# Fitting a nanobody to a charged surface

How does a protein grip a patch crowded with both positive and negative charges? Covering a charged group displaces water, so a binder must offer polar partners in return while fitting against whatever nonpolar surface lies between them. Our target, a bacterial pyridoxamine 5'-phosphate oxidase N-terminal domain-containing protein, poses this problem across helices, strands and loops.

Target sequence: MPLSPDVRALLEEPNFAHLATLMPDGSPHSAPVWVGVEGDRILIATGDGSLKGKNTKRDPRVSLSVVAMDNPYREAQLRGRVVERRPDPKLEVIDRISRKYTGKEFSMRGNPEQRVVLVIEVERARYTVLPFRHALPKHG

Starting nanobody: QVQLVESGGGLVQVGGSLRLSCVVSGSTFSTYIVGWYRQAPGKRREMVADIYSSGYTVYAGSVKGRFTISRDNAKKTSYLQMNNVKPEDTGVYYCRLGFTDRYWGQGTQVTVSS

Folding the sequences together gives this model.
Amino acid sequence: MPLSPDVRALLEEPNFAHLATLMPDGSPHSAPVWVGVEGDRILIATGDGSLKGKNTKRDPRVSLSVVAMDNPYREAQLRGRVVERRPDPKLEVIDRISRKYTGKEFSMRGNPEQRVVLVIEVERARYTVLPFRHALPKHG
Amino acid sequence: QVQLVESGGGLVQVGGSLRLSCVVSGSTFSTYIVGWYRQAPGKRREMVADIYSSGYTVYAGSVKGRFTISRDNAKKTSYLQMNNVKPEDTGVYYCRLGFTDRYWGQGTQVTVSS
């Protein structure tokens, strides 16, 4: 589906997305991930043998929850499925995503032949800005 | 067929300014990331700047504060404004369309002289 401008902005900014996948027994698993966006599709770079790699190979259904780092009440909820698994043998996709989040190329240069990009088609999306002010955690 | 055409390169003095353009045809543009890369003689092609569909930008540390990437979706064009140029900015500048696609322009030469 086309991404609205508000959802697109949340995904393009360096916010964590929280990816939910289905375990072999059907139970949910959730983890924070980096994301890229191309067209109206979401990109997640991962290891093919990772838990999210294995889970989505077995059952492509996923959801994503995103809050903005600068306003945790600017949020999106997305449901969709992995429609493509692209090899990233030169780490080009993960490096570009890494620069968005950290300013540097991806530091974990392990076995690049096992790196893949999960391409997610979005089927449902909800964007909300809740009218709250957040109390920022104090350091120390 | 997708074509990317860079222009605006040339000779510029140290501390000067230059504006590069990249015009894209044959593809949708407005929902895709656009990147600028450069290659100096004897060096690998390196990322300079990215601009996302929403206008979010990412810069290499070596150009941050000096270069500005922008886009005009109606004209299917990206611009790279190069200010306060240094000798190390010399190279061929390429634009790139898309995150996973390998559509590149043919490049435009920028030469910084004292």

Every structure and outcome here comes from computation, not from measurement. Numbering is sequential along each chain, with no antibody scheme. Substitutions are always in the binder, and each mutant is compared with its parent, the best design so far.

## The binding loops and the target's charges

Q: Does Thr31→Ser + Ser53→Thr leave affinity intact?

A: No, predicted affinity drops. Binder Thr31 rests against target Arg8 and Gly39, with a backbone hydrogen bond to the glycine, whereas serine only grazes Gly39. Binder Thr53 adds a hydrogen bond to target Glu12, apparently too little to compensate.

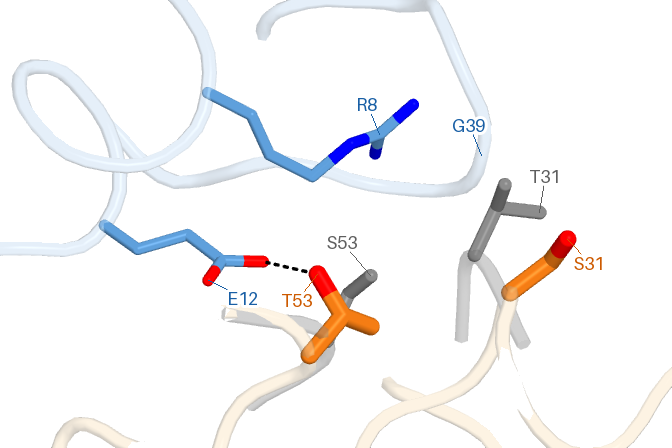
Thr31→Ser + Ser53→Thr, with old side chains gray, new ones orange, and target Arg8, Glu12 and Gly39 blue. Throughout, dashed lines are the polar contacts of just the one model drawn; a bond that most other predictions lack is treated as absent in the text.

Q: Is Asp50→Arg + Val58→Pro a gain-of-affinity change?

A: No, it sharply reduces predicted affinity, and the mutant cannot be placed reliably. The parent's Asp50 forms a salt bridge with target Arg96, which arginine would probably repel. Proline may also distort the binder strand facing target Arg99 and Lys100.

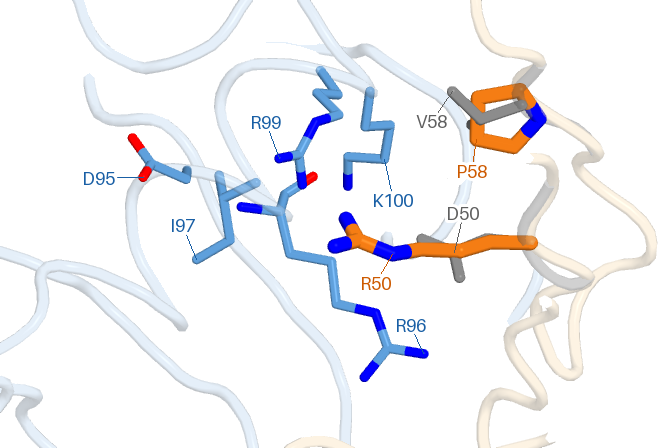
Asp50→Arg + Val58→Pro laid onto the parent's pose, near target Arg96, Arg99 and Lys100.

Q: What does Ser53→Thr + Phe99→Trp do to binding?

A: Nothing notable; predicted binding holds about steady, and the parent stays. Binder Trp99 keeps phenylalanine's packing partners, including target Leu43, Val93 and Ile97, reaches target Gly36, and hydrogen-bonds to the backbone of target Val37. Binder Thr31, however, loses its contacts, perhaps cancelling that gain.

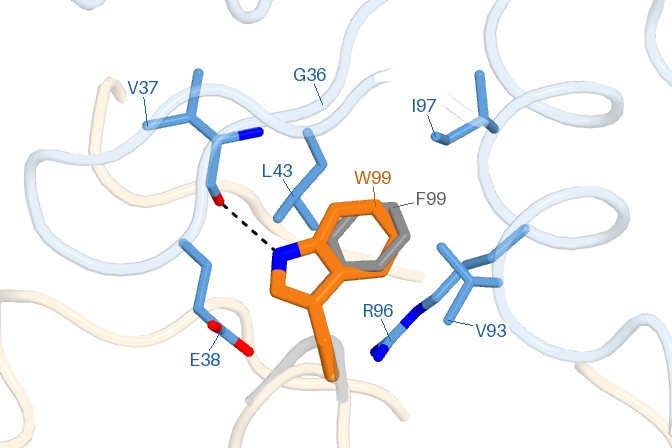
Phe99→Trp among target Val37, Leu43, Val93 and Ile97.

Q: Would Thr31→Glu + Asp50→Glu improve, impair or maintain binding?

A: It is predicted to impair binding severely. Binder Glu50 retains the salt bridge, but Glu31 merely brushes target Arg8, and binder Tyr32 and Phe99 lose contacts with target Glu38. The longer side chains may shift the fit.

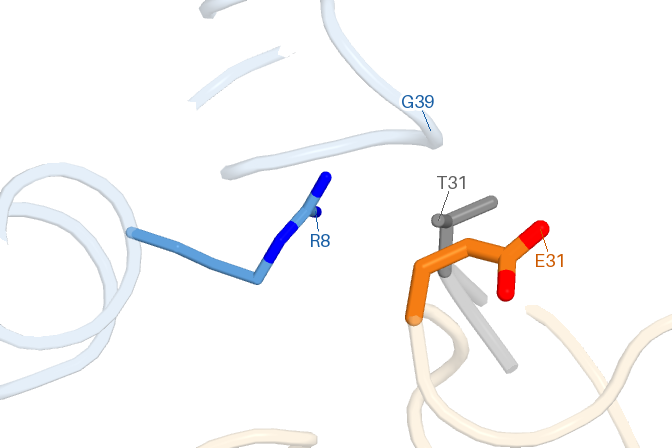
Thr31→Glu beside target Arg8 and Gly39.

## CDR3, CDR2 and the strand they flank

Q: How does Gly98→Pro + Thr100→Ser look for binding?

A: Poor; modelled binding deteriorates greatly. Binder Pro98 touches target Arg96 but lacks glycine's backbone hydrogen bond to it, while Ser100 loses threonine's bonds to target Glu38 and Arg86. Binder Phe99 also loses contacts, suggesting a reshaped loop.

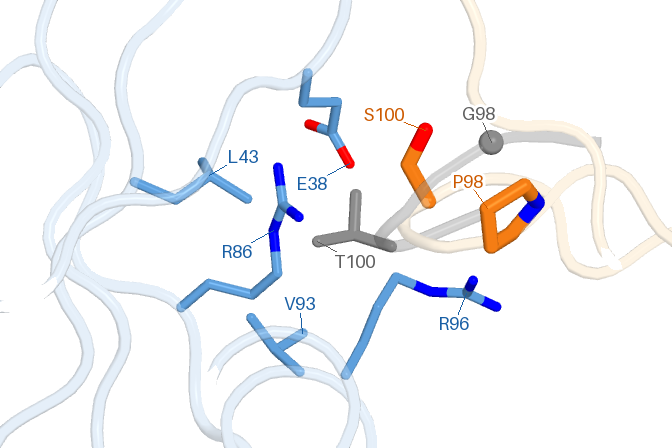
Gly98→Pro + Thr100→Ser near target Glu38, Arg86 and Arg96.

Q: Does affinity survive Val58→His + Thr100→Ser?

A: No, computed affinity falls steeply. Binder His58 hydrogen-bonds to the backbone of target Arg99 but gives up valine's packing against target Lys100. Binder Ser100 keeps only its backbone bond to target Glu38. Threonine's methyl may help orient its hydroxyl, though either substitution could be responsible.

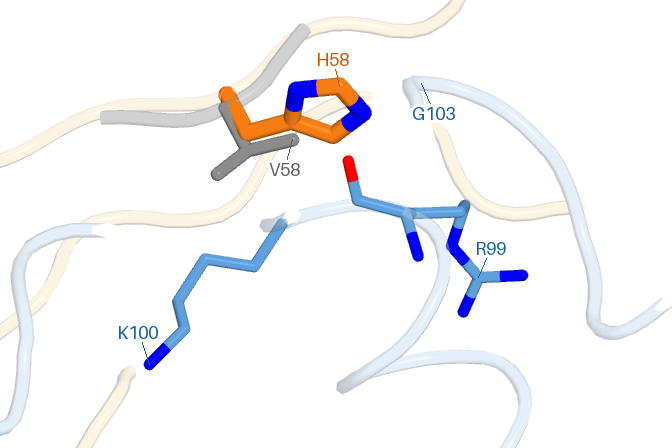
Val58→His beside target Arg99 and Lys100.

Q: Does Ser54→Lys + Phe99→His bring a gain in affinity?

A: No, predicted affinity is much lower. Binder His99, smaller and more polar than phenylalanine, no longer reaches target Val93 and Ile97, probably leaving nonpolar surface poorly covered. Binder Lys54 trades serine's side-chain bond to target Glu12 for contact with the like-charged target Arg8.

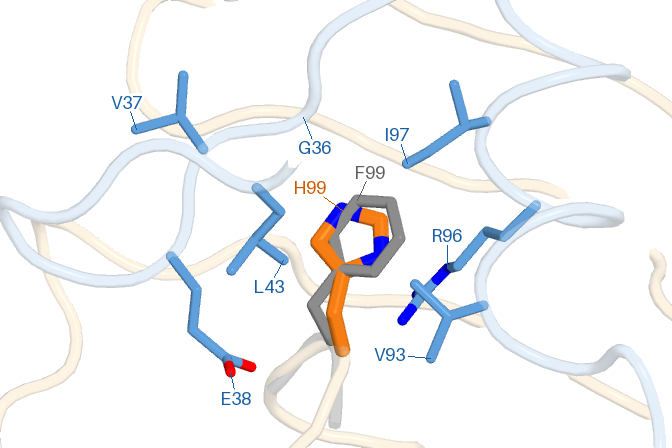
Phe99→His among target Leu43, Val93 and Ile97.

## Around target Arg8 and Glu12

Q: What does Thr31→Val + Tyr52→Phe do to binding?

A: It weakens predicted binding. Each substitution removes a hydroxyl yet keeps its packing partners. Binder Val31 loses the backbone bond to target Gly39, a possible cause; the contacts show no cost for Phe52.

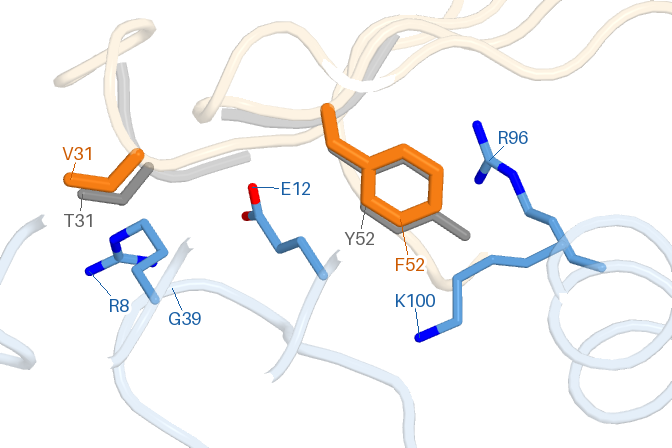
Thr31→Val + Tyr52→Phe near target Arg8, Glu12, Gly39 and Lys100.

Q: Should Ser53→Tyr + Arg96→Thr improve, impair or maintain binding?

A: The expected result is heavy impairment. Binder Tyr53 gains contact with target Arg8, but replacing the binder's Arg96 removes its salt bridge to target Glu92. That bridge may matter more than relieving repulsion from the target's own Arg96.

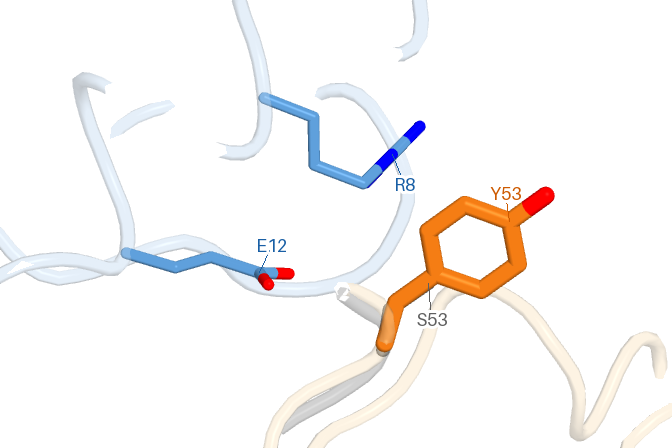
Ser53→Tyr beside target Arg8 and Glu12.

Q: How does binding look with Tyr52→Asn + Tyr56→Val?

A: Poor; predicted binding declines. The smaller side chains lose target Lys100 and Pro14, respectively, and binder Ser54 lets go of target Ala9 and Glu12. New hydrogen bonds, including one from binder Asn52 to the backbone of target Glu12, seem not to replace the aromatic packing.

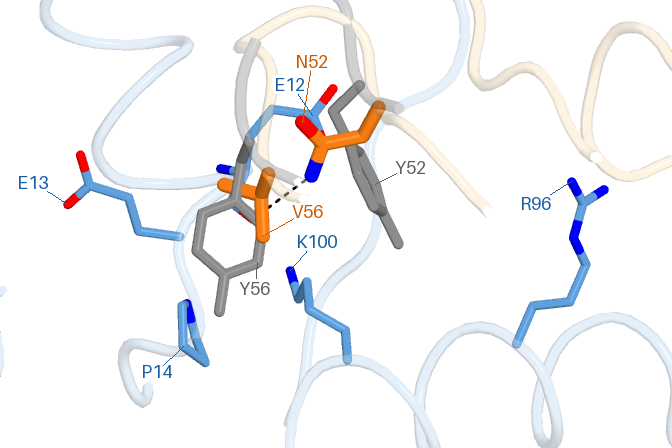
Tyr52→Asn + Tyr56→Val near target Glu12, Glu13, Pro14 and Lys100.

## Between the target's strands and helices

Q: Does Tyr32→Asn + Tyr52→Arg preserve affinity?

A: No, predicted affinity plunges. Binder Asn32 scarcely reaches target Glu38 and Gly39, where tyrosine lay. Binder Arg52 adds a bond to the backbone of target Arg96, but binder Phe99 loses packing against target Glu38 and Ile97, suggesting that the disturbance spreads.

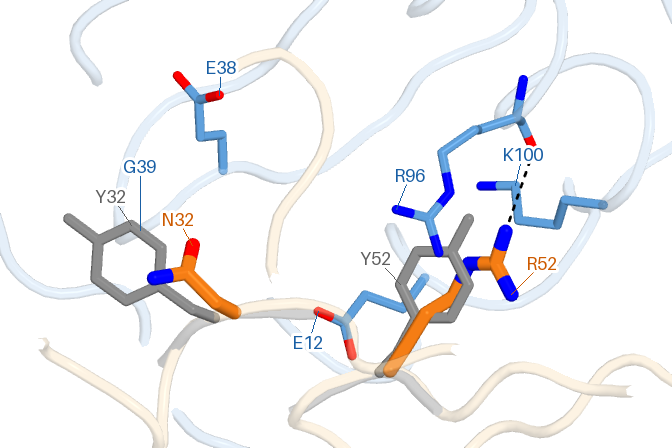
Tyr32→Asn + Tyr52→Arg near target Glu12, Glu38, Gly39 and Arg96.

Q: Is Phe99→Gln + Thr100→Lys a gain-of-affinity pair?

A: No, it greatly reduces computed affinity. Binder Gln99 hydrogen-bonds to target Arg96 but loses all the ring's packing, probably a costly exchange. Binder Lys100 forms a salt bridge with target Glu84, yet sits near the positive charge of target Arg86.

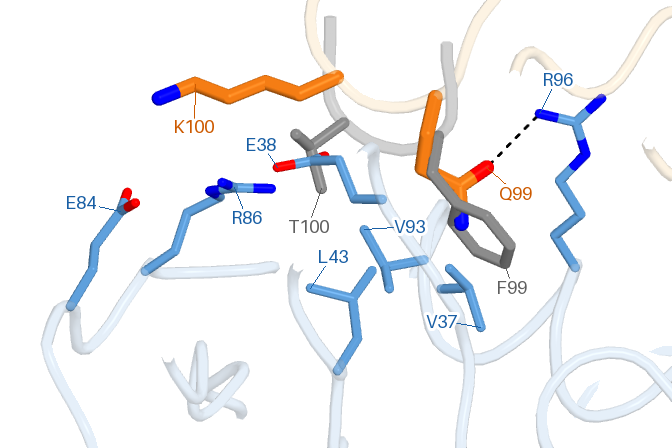
Phe99→Gln + Thr100→Lys near target Glu38, Glu84, Arg86 and Arg96.

Q: What does Ser54→Met + Phe99→Trp do to binding?

A: It strengthens predicted binding, and this mutant becomes the parent. Binder Met54 lies along target Pro5, Arg8, Ala9 and Glu12, while binder Ser53 takes over the side-chain bond to that glutamate. Binder Trp99 again reaches target Gly36 and bonds to the target's Val37 backbone, presumably through its ring NH. The added contact apparently outweighs binder Thr31's lost backbone bond, though neither substitution can be credited alone.

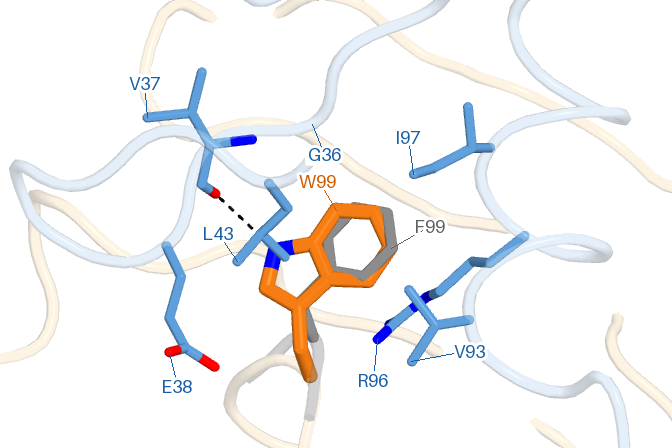
Phe99→Trp beside target Gly36, Val37, Leu43 and Ile97.

## Around target Arg96 and Lys100

Q: Would Gly35→Arg + Tyr52→Phe improve, impair or maintain binding?

A: It is predicted to impair binding drastically, leaving no trustworthy bound arrangement. The parent's Gly35 lies just within reach of target Arg96, so arginine plausibly brings both crowding and repulsion.

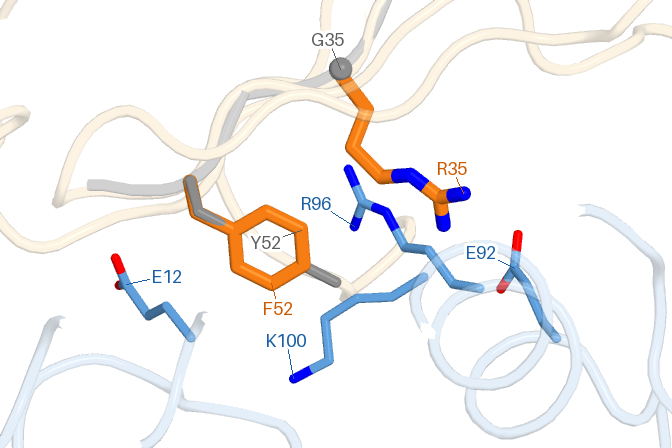
Gly35→Arg + Tyr52→Phe laid onto the parent's pose, near target Glu12, Glu92 and Arg96.

Q: How does Val58→Gly + Arg96→Gln look for binding?

A: Very poor; modelled binding is far weaker, and the mutant's placement is uncertain. Glycine has no side chain to set against target Arg99 and Lys100, and glutamine removes a binder charge near target Glu92. Both explanations are inferred from earlier structures.

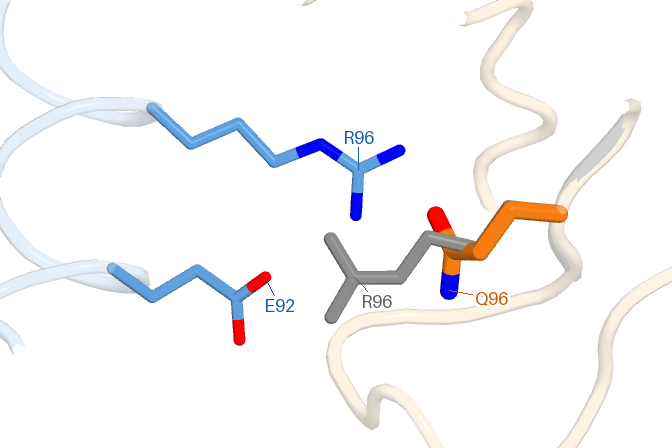
Binder Arg96→Gln laid onto the parent's pose, near target Glu92 and Arg96.

Q: Does Thr31→Leu + Ile33→Gly leave affinity intact?

A: No, predicted affinity drops sharply, and no convincing complex emerges. Glycine would remove the binder's Ile33 packing against target Arg96, and leucine may fit poorly beside target Arg8 and Gly39.

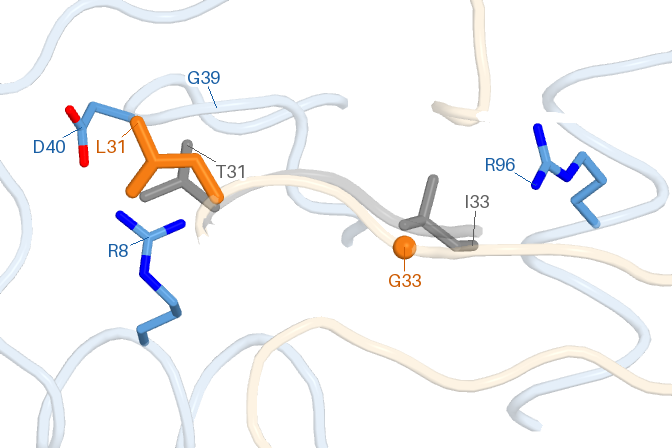
Thr31→Leu + Ile33→Gly near target Arg8, Gly39 and Arg96.

Q: Is Tyr52→Trp + Met54→Ser a gain-of-affinity change?

A: Yes, predicted affinity improves, and both substitutions are kept. Binder Trp52 still spans target Glu12 and Lys100, and its broader ring also reaches target Gly36. Restored binder Ser54 gives up some packing but regains its side-chain bond to target Glu12. Binder Thr31 recovers its backbone bond to target Gly39, and binder Ser53 bonds to target Arg8, suggesting a better overall fit.

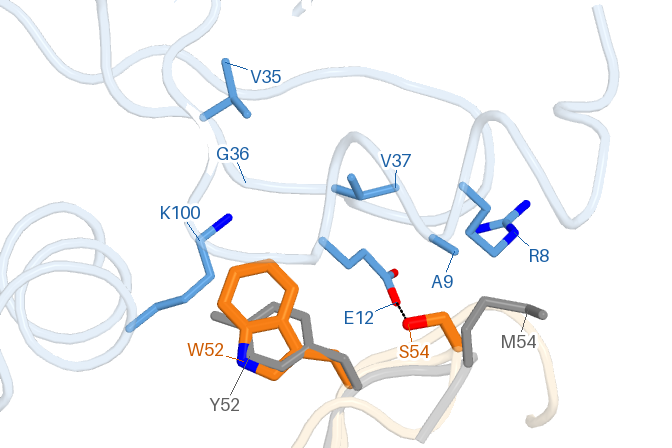
Tyr52→Trp + Met54→Ser near target Ala9, Glu12, Gly36 and Lys100.

## The whole interface

This last mutant is the best overall, with a confidently predicted interface. It differs from the start by Tyr52→Trp + Phe99→Trp.

Final sequence: QVQLVESGGGLVQVGGSLRLSCVVSGSTFSTYIVGWYRQAPGKRREMVADIWSSGYTVYAGSVKGRFTISRDNAKKTSYLQMNNVKPEDTGVYYCRLGWTDRYWGQGTQVTVSS

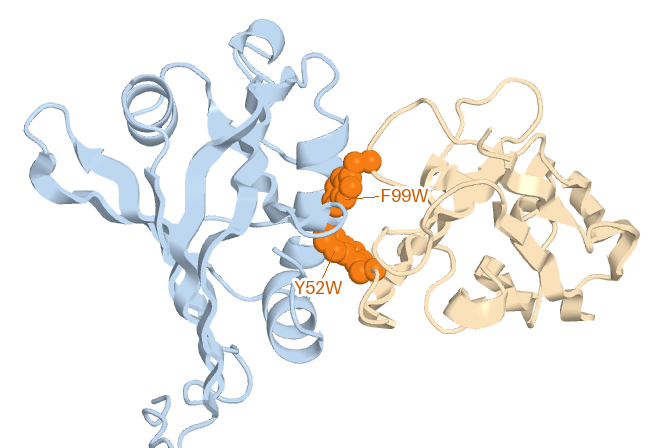
The final complex, with the target pale blue, the binder pale orange, and binder Trp52 and Trp99 as orange spheres.

Because substitutions come in pairs, preferences at single positions are inferences. The predictions favor large aromatics at binder positions 52 and 99: one between target Glu12 and Lys100, the other against target Leu43, Val93 and Ile97, with a hydrogen-bond donor for the Val37 backbone.

Around these rings, they favor keeping binder Asp50 opposite target Arg96, binder Arg96 opposite target Glu92, and small hydroxyl side chains at binder positions 53 and 54 for target Glu12, although 54 also accommodates methionine. Binder Thr31, Tyr32, Ile33, Tyr56 and Val58 supply the surrounding packing, while Gly98 and Thr100 may support the shape of CDR3.

The predictions disfavor arginine at binder positions 35 and 50, proline at 58 and 98, trimming the packing side chains, and exchanging aromatic rings for smaller polar groups, even when a new hydrogen bond results.